Scientist: The target is a DUF4864 domain-containing protein from Alphaproteobacteria, with this sequence: MSRATLALLLMLASPLRAEVPAQARAAIEAVITAQIEAFRRDDGEAAYAFAADGVKALFPSVESFMRMVRSGYAPVYRPRDVRFAETVVENGEVVQRVLLVGPDGRAHLALYTMELQPDGSWKIAAVVLVTLPEAGA

The starting binder is a nanobody, numbered sequentially along its chain: QVQLVESGGGLVQAGGSLRLSCGASGTTGSIKFMGWYRQASGKQRELVASIFSFGFPNYADSVKGRFTISRDNAKNTVYLQMNSLKPEDTAVYYCKALIVDDERLFYYWGQGTQVTVSS

The two are predicted to dock like this:
Amino acid sequence: MSRATLALLLMLASPLRAEVPAQARAAIEAVITAQIEAFRRDDGEAAYAFAADGVKALFPSVESFMRMVRSGYAPVYRPRDVRFAETVVENGEVVQRVLLVGPDGRAHLALYTMELQPDGSWKIAAVVLVTLPEAGA
Amino acid sequence: QVQLVESGGGLVQAGGSLRLSCGASGTTGSIKFMGWYRQASGKQRELVASIFSFGFPNYADSVKGRFTISRDNAKNTVYLQMNSLKPEDTAVYYCKALIVDDERLFYYWGQGTQVTVSS
């Protein structure tokens, strides 16, 4: 019994400029959206479940994780607006760029480092905020 | 080029103290996170302590109450004060930093500094 071998044409397979497939981008956006929604409900267990193992090593309890988020990540914890920008590969890491408006009305660029799991799901390995200049200032 | 340089390691007797430093050079970017990791012979690299640009120090259970992480923003340097050292603390200590430059995220590791705690 022979199995048919699917020849996968990698039209985007440049090791210097790999583009993230559309299906992966959609899955990544869903994970980030779900975590933000979990924060809105103060559902720490749900929000923590989206964190990768490296984050869980830093914050081994849901309570310590949520304290960190409330302490330093107000635009992620309570965004007024969320807009997904580019998904890129930088230094071998998948980074989702997200534009956020924080509770104070300031714009931020959030850089989400995404980690692909063995089961094909995505988890959040890091979030870094860059406060953007105010328009018209 | 961005470089992380650890210093302050060495040989110390159990119960003693050491202060590690990790300085970042070659960047105009903003350091968002710095962490100390260690790797003992035959073991996996493990988190020891970390601190964000907004503060919020964090520690592995095995070092809580003995180690203190702090940062000096003017020098782009993070410190690990290690008190009440035990032989189990013997390891190579590595610094890791997450740096944002030109709205791009970069990860860096230092080359490591040896800490040896004799009984």

Colleague: All structures and binding effects described here are computed predictions, not measurements.

Scientist: Binder L98, in CDR3, only grazes target A126 and V128. Say whether L to M at position 98 hurts or helps binding.

Colleague: It is predicted to help, so this variant becomes the working design. M98 rests against target A126. The flexible, unbranched methionine probably reaches that strand more easily than leucine.

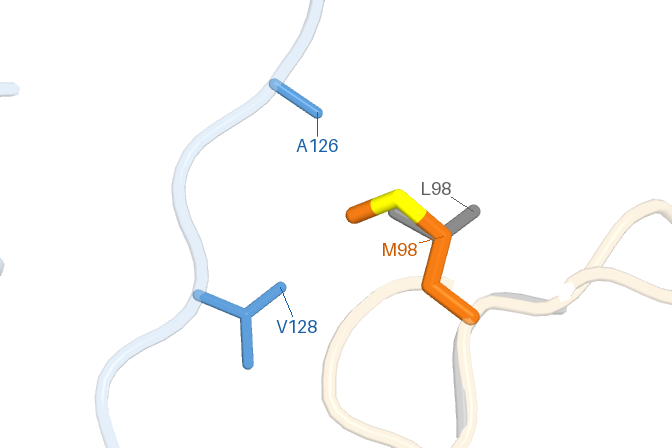
L to M at position 98, with the old side chain gray, the new one orange, and target A126 and V128 blue. Throughout, dashed lines are the polar contacts of just the one model drawn; some don't hold up in repeat predictions, and the text doesn't count them.

Scientist: Binder K32 lies against target V128. Binder L105 touches target L111 and V128 and makes a backbone hydrogen bond to E90, while binder F106 brushes target N91. Do K to T at position 32, L to I at position 105 and F to L at position 106 together make a weaker binder?

Colleague: Yes, a far weaker one by prediction, and the working design stays. No reliable bound arrangement emerges. Threonine and isoleucine branch close to the backbone and might fit poorly around target V128, but no single mutation can be blamed.

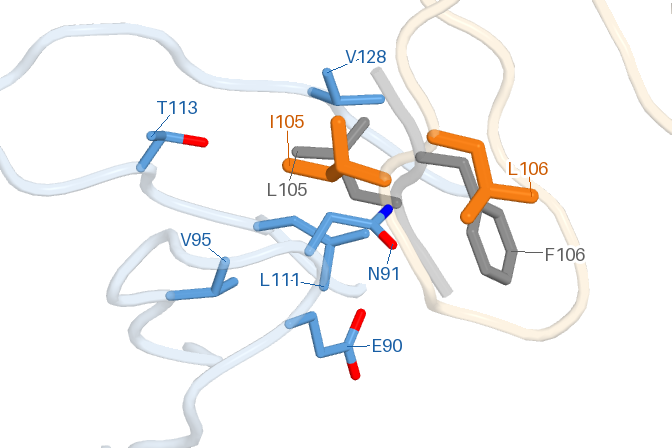
L to I at position 105 and F to L at position 106, near target E90, N91, L111 and V128.

Scientist: Binder T28 has no lasting target contact, binder F54 sits on target G72 and Y73, and binder R104 forms a salt bridge with target E90. What is the net effect of T to N at position 28, F to W at position 54 and R to Q at position 104?

Colleague: A net gain in predicted binding, and all three are carried forward. N28 still has no steady partner, and Q104 touches and hydrogen-bonds to target E90. W54 keeps the packing and adds a hydrogen bond to target S71, plausibly through the ring NH that phenylalanine lacks. This variant alone cannot assign the credit.

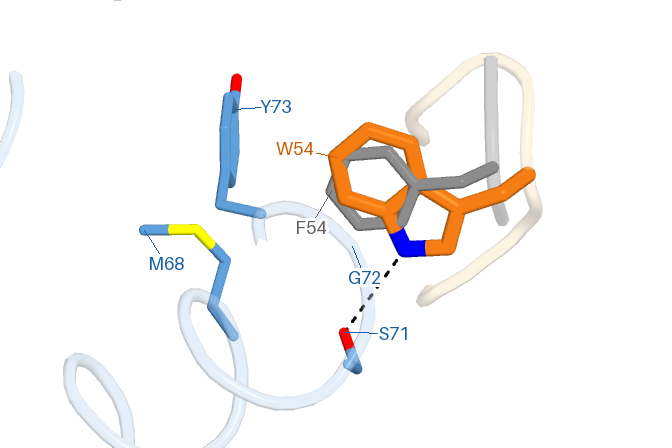
F to W at position 54, beside target M68, S71, G72 and Y73.

Scientist: In CDR2, binder N58 hydrogen-bonds to the backbone of target L58 and touches target F59. Would N to E at position 58 be a gain or a loss?

Colleague: A predicted loss, so N58 stays. E58 gives up both contacts and merely skims target R67. Asparagine's amide can donate a hydrogen bond to a backbone carbonyl, whereas charged glutamate cannot, which may explain the difference.

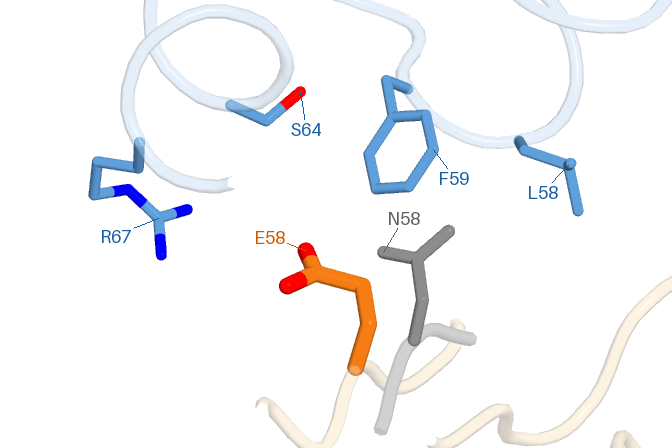
N to E at position 58, with target L58, F59, S64 and R67.

Scientist: Binder W54 has its hydrogen bond to target S71 and its packing against G72 and Y73. Is the variant with W to M at position 54 worse at binding than the working design?

Colleague: Yes, it is computed to be much worse, and W54 stays. The variant cannot be placed on the target with confidence, so its contacts are unknown. This stretch, where a target helix gives way to a loop, may need a flat, rigid ring.

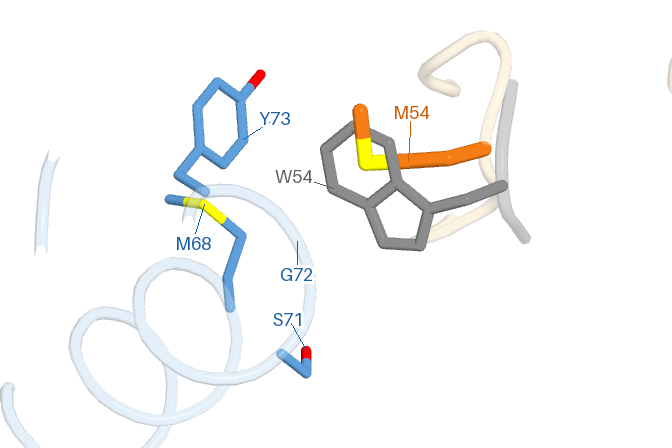
W to M at position 54, near target S71, G72 and Y73.

Scientist: In CDR3, binder Y107 hydrogen-bonds to target T113. Does Y to R at position 107 hurt or help?

Colleague: It helps in the model and joins the working design. R107 retains the bond to T113 and forms a salt bridge with target E93. Its long, positively charged side chain seems suited to serving both the hydroxyl and the acidic group.

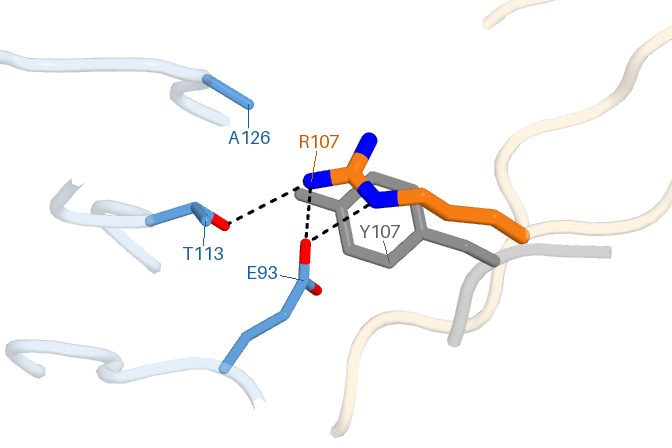
Y to R at position 107, with target E93, T113 and A126.

Scientist: In CDR1, binder K32 contacts target V128 and hydrogen-bonds to the backbone of L129. I wonder whether K to H at position 32 weakens binding.

Colleague: Predicted binding is not weaker, just about equivalent, and K32 stays. H32 still meets target V128 but hydrogen-bonds to Y73 instead of L129. One polar contact may compensate for the other.

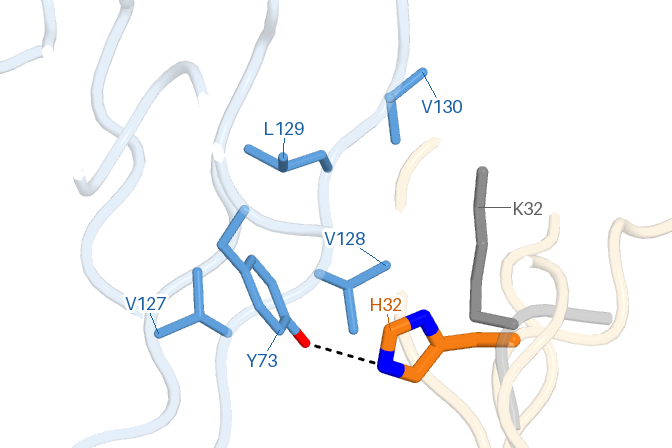
K to H at position 32, among target Y73, V128 and L129.

Scientist: Binder D101, in CDR3, makes no consistent contact with the target. What is the net effect of D to E at position 101?

Colleague: Essentially none is predicted, so D101 remains. E101 finds no steady partner either. Lengthening a side chain that keeps its charge and does not engage the target presumably changes little.

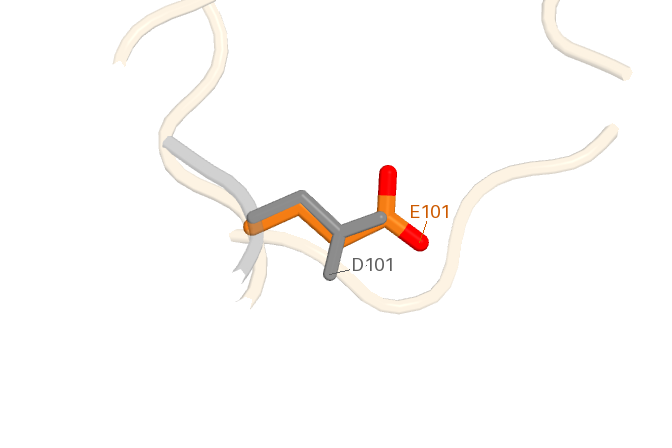
D to E at position 101, with no target residue near enough to draw.

Scientist: Next to it, binder V100 nestles against target V128 and V130. Would V to L at position 100 be a gain or a loss?

Colleague: A large predicted loss, so V100 is kept. L100 touches the same two valines, and the contacts therefore do not explain the result. Perhaps the longer side chain fits awkwardly between CDR3 and the target strand.

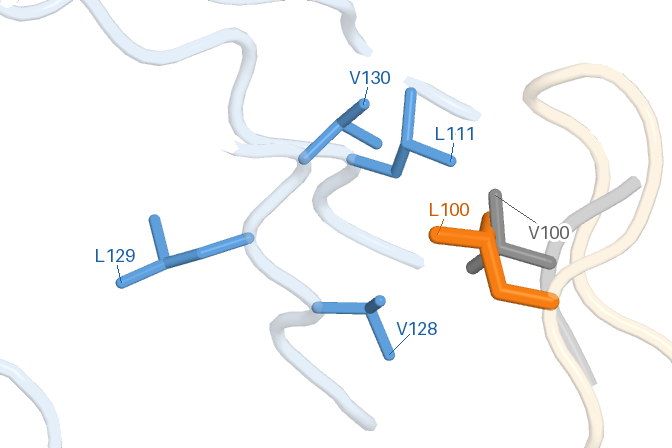
V to L at position 100, with target L111, V128 and V130.

Scientist: Binder F56 lies against target F59, R67, M68 and S71. Binder V100 meets the two target valines, and binder R107 bonds to target E93 and T113. Is a variant with F to W at position 56, V to L at position 100 and R to Y at position 107 worse than the working design?

Colleague: Yes, far worse in modelled binding, and none of these is kept. There is no trustworthy pose to read contacts from. L100 is costly alone and Y107 undoes an earlier gain, so those two could account for the loss. W56 cannot be judged separately.

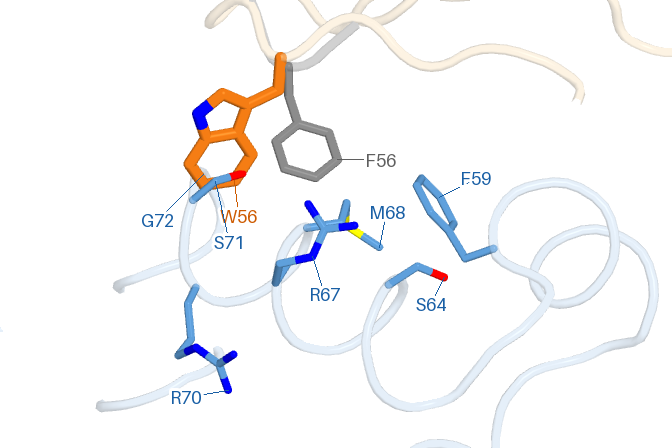
F to W at position 56, with the variant overlaid on the earlier design's pose, near target F59, R67, M68 and S71.

Scientist: Binder E103 forms a salt bridge and a backbone hydrogen bond with target R97, and touches L109. Binder F56 covers target F59, R67, M68 and S71, and binder F106 grazes target N91. Say whether combining F to Y at position 56, E to Y at position 103 and F to M at position 106 hurts or helps.

Colleague: Neither, by prediction, so the working design is unchanged. Y56 loses target F59 but keeps the other partners, and M106 still just brushes target N91. Y103 loses the salt bridge, keeps the backbone bond, and spreads over target L109, V130 and L132. Binder V100 also picks up target L111. Added nonpolar packing may offset the losses, though the individual effects cannot be separated.

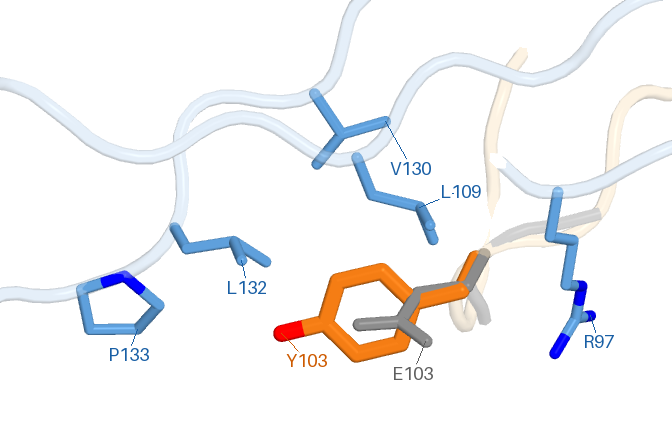
E to Y at position 103, with target R97, L109, V130 and L132.

Scientist: Binder W54 rests along target S71, G72 and Y73, hydrogen-bonding to S71. Could you tell me if W to F at position 54 makes a weaker binder?

Colleague: Yes, it is expected to be weaker, so W54 stays. F54 covers the same residues without the hydrogen bond. Binder N58 also loses its bond to the target L58 backbone, while gaining contact with target F59. This isolates a benefit of tryptophan from the earlier triple mutation, probably owed to its larger ring and its hydrogen bond donor.

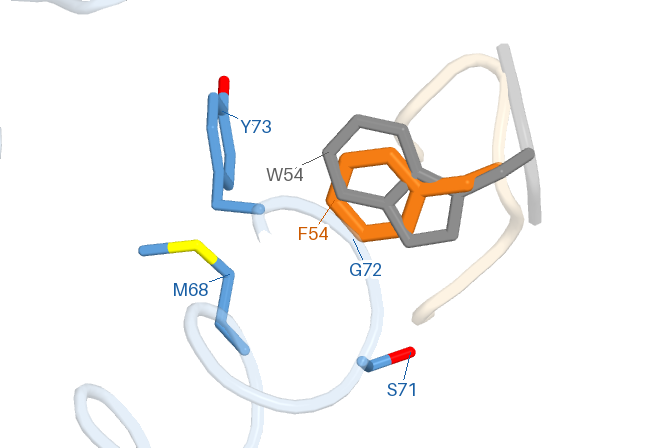
W to F at position 54, beside target S71, G72 and Y73.

Scientist: Binder S50, in CDR2, makes only glancing contact with target L58. Would S to I at position 50 be a gain or a loss?

Colleague: A loss in computed binding, and S50 remains. I50 presses against target L58 and F59, binder N58 gains packing with target F59, and binder R107 with target E93. These added contacts do not explain a loss. The bulkier side chain may crowd its neighbours.

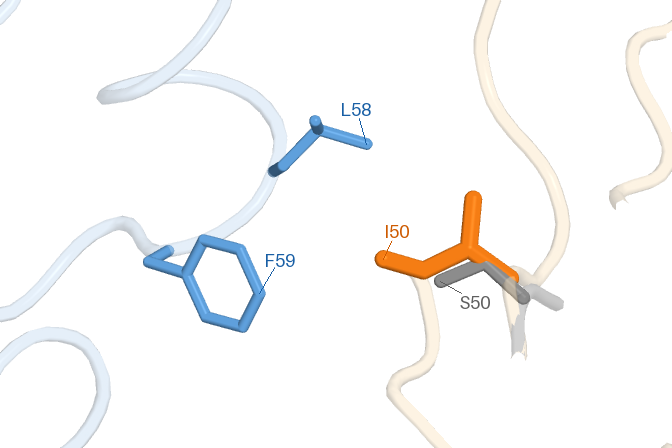
S to I at position 50, with target L58 and F59.

Scientist: Binder V100 sits on target V128 and V130. What is the net effect of V to W at position 100?

Colleague: A large net loss is predicted, so valine stays. W100 reaches target L109 and L111 and keeps V130, but leaves V128. Binder E103 loses its salt bridge to target R97 and its contact with L109. Together with the leucine result, this suggests there is little room for anything larger than valine.

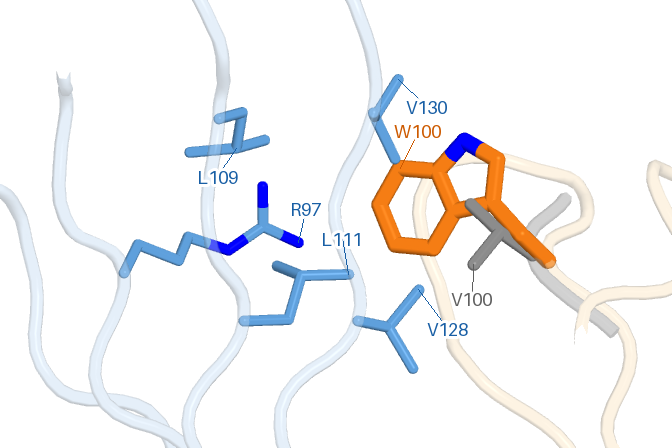
V to W at position 100, among target R97, L109, L111, V128 and V130.

Scientist: Binder R107 pairs with the charge of target E93 and hydrogen-bonds to T113. Is the variant with R to F at position 107 worse than the working design?

Colleague: Yes, its predicted binding is worse, and R107 is kept. F107 holds no stable contact with the target, probably because its ring offers neither a charge nor a hydrogen bond donor to this polar patch.

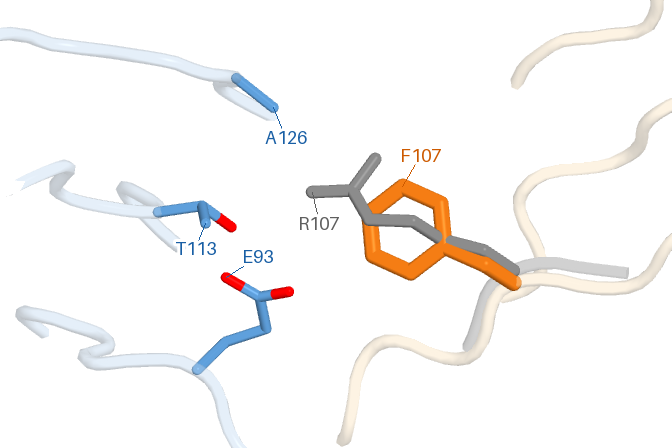
R to F at position 107, near target E93, T113 and A126.

Scientist: Which design is best overall?

Colleague: The one carrying T to N at position 28, F to W at position 54, L to M at position 98, R to Q at position 104 and Y to R at position 107. It is predicted to bind far better than the starting nanobody, with a confidently modelled interface.

Its sequence is: QVQLVESGGGLVQAGGSLRLSCGASGTNGSIKFMGWYRQASGKQRELVASIFSWGFPNYADSVKGRFTISRDNAKNTVYLQMNSLKPEDTAVYYCKAMIVDDEQLFRYWGQGTQVTVSS

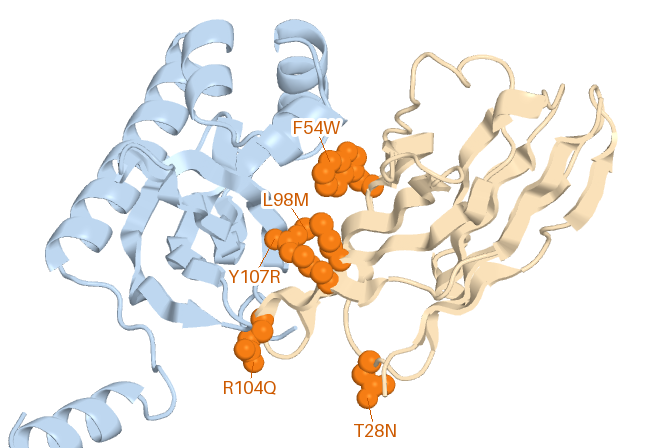
The final complex, with the target pale blue, the binder pale orange, and side chains that differ from the start as orange spheres.

Scientist: What does this target want from a binder?

Colleague: The predictions favor aromatic CDR2 side chains around the target's M68 helix and adjoining loops. At binder position 54, tryptophan, which both packs and hydrogen-bonds, beats phenylalanine and far outdoes methionine. Binder F52 and F56 cover target F59 and M68, and binder F33 and L47 meet target L58, though none of these four is varied alone. Binder position 58 prefers asparagine's amide to glutamate.

On the target's strands, the predictions favor a compact valine at binder position 100, methionine at 98, and arginine at 107 to engage target E93 and T113. Binder K32 and L105 contact target V128, with histidine tolerated at 32. Binder E103 holds target R97, although a combined variant fares comparably without that salt bridge.

The changes to avoid are extra bulk at binder positions 100 and 50, loss of the ring at 54, glutamate at 58, a nonpolar ring at 107, and T32, I105 and L106 in combination. More contact alone does not ensure better predicted binding: size and polarity also have to suit the site.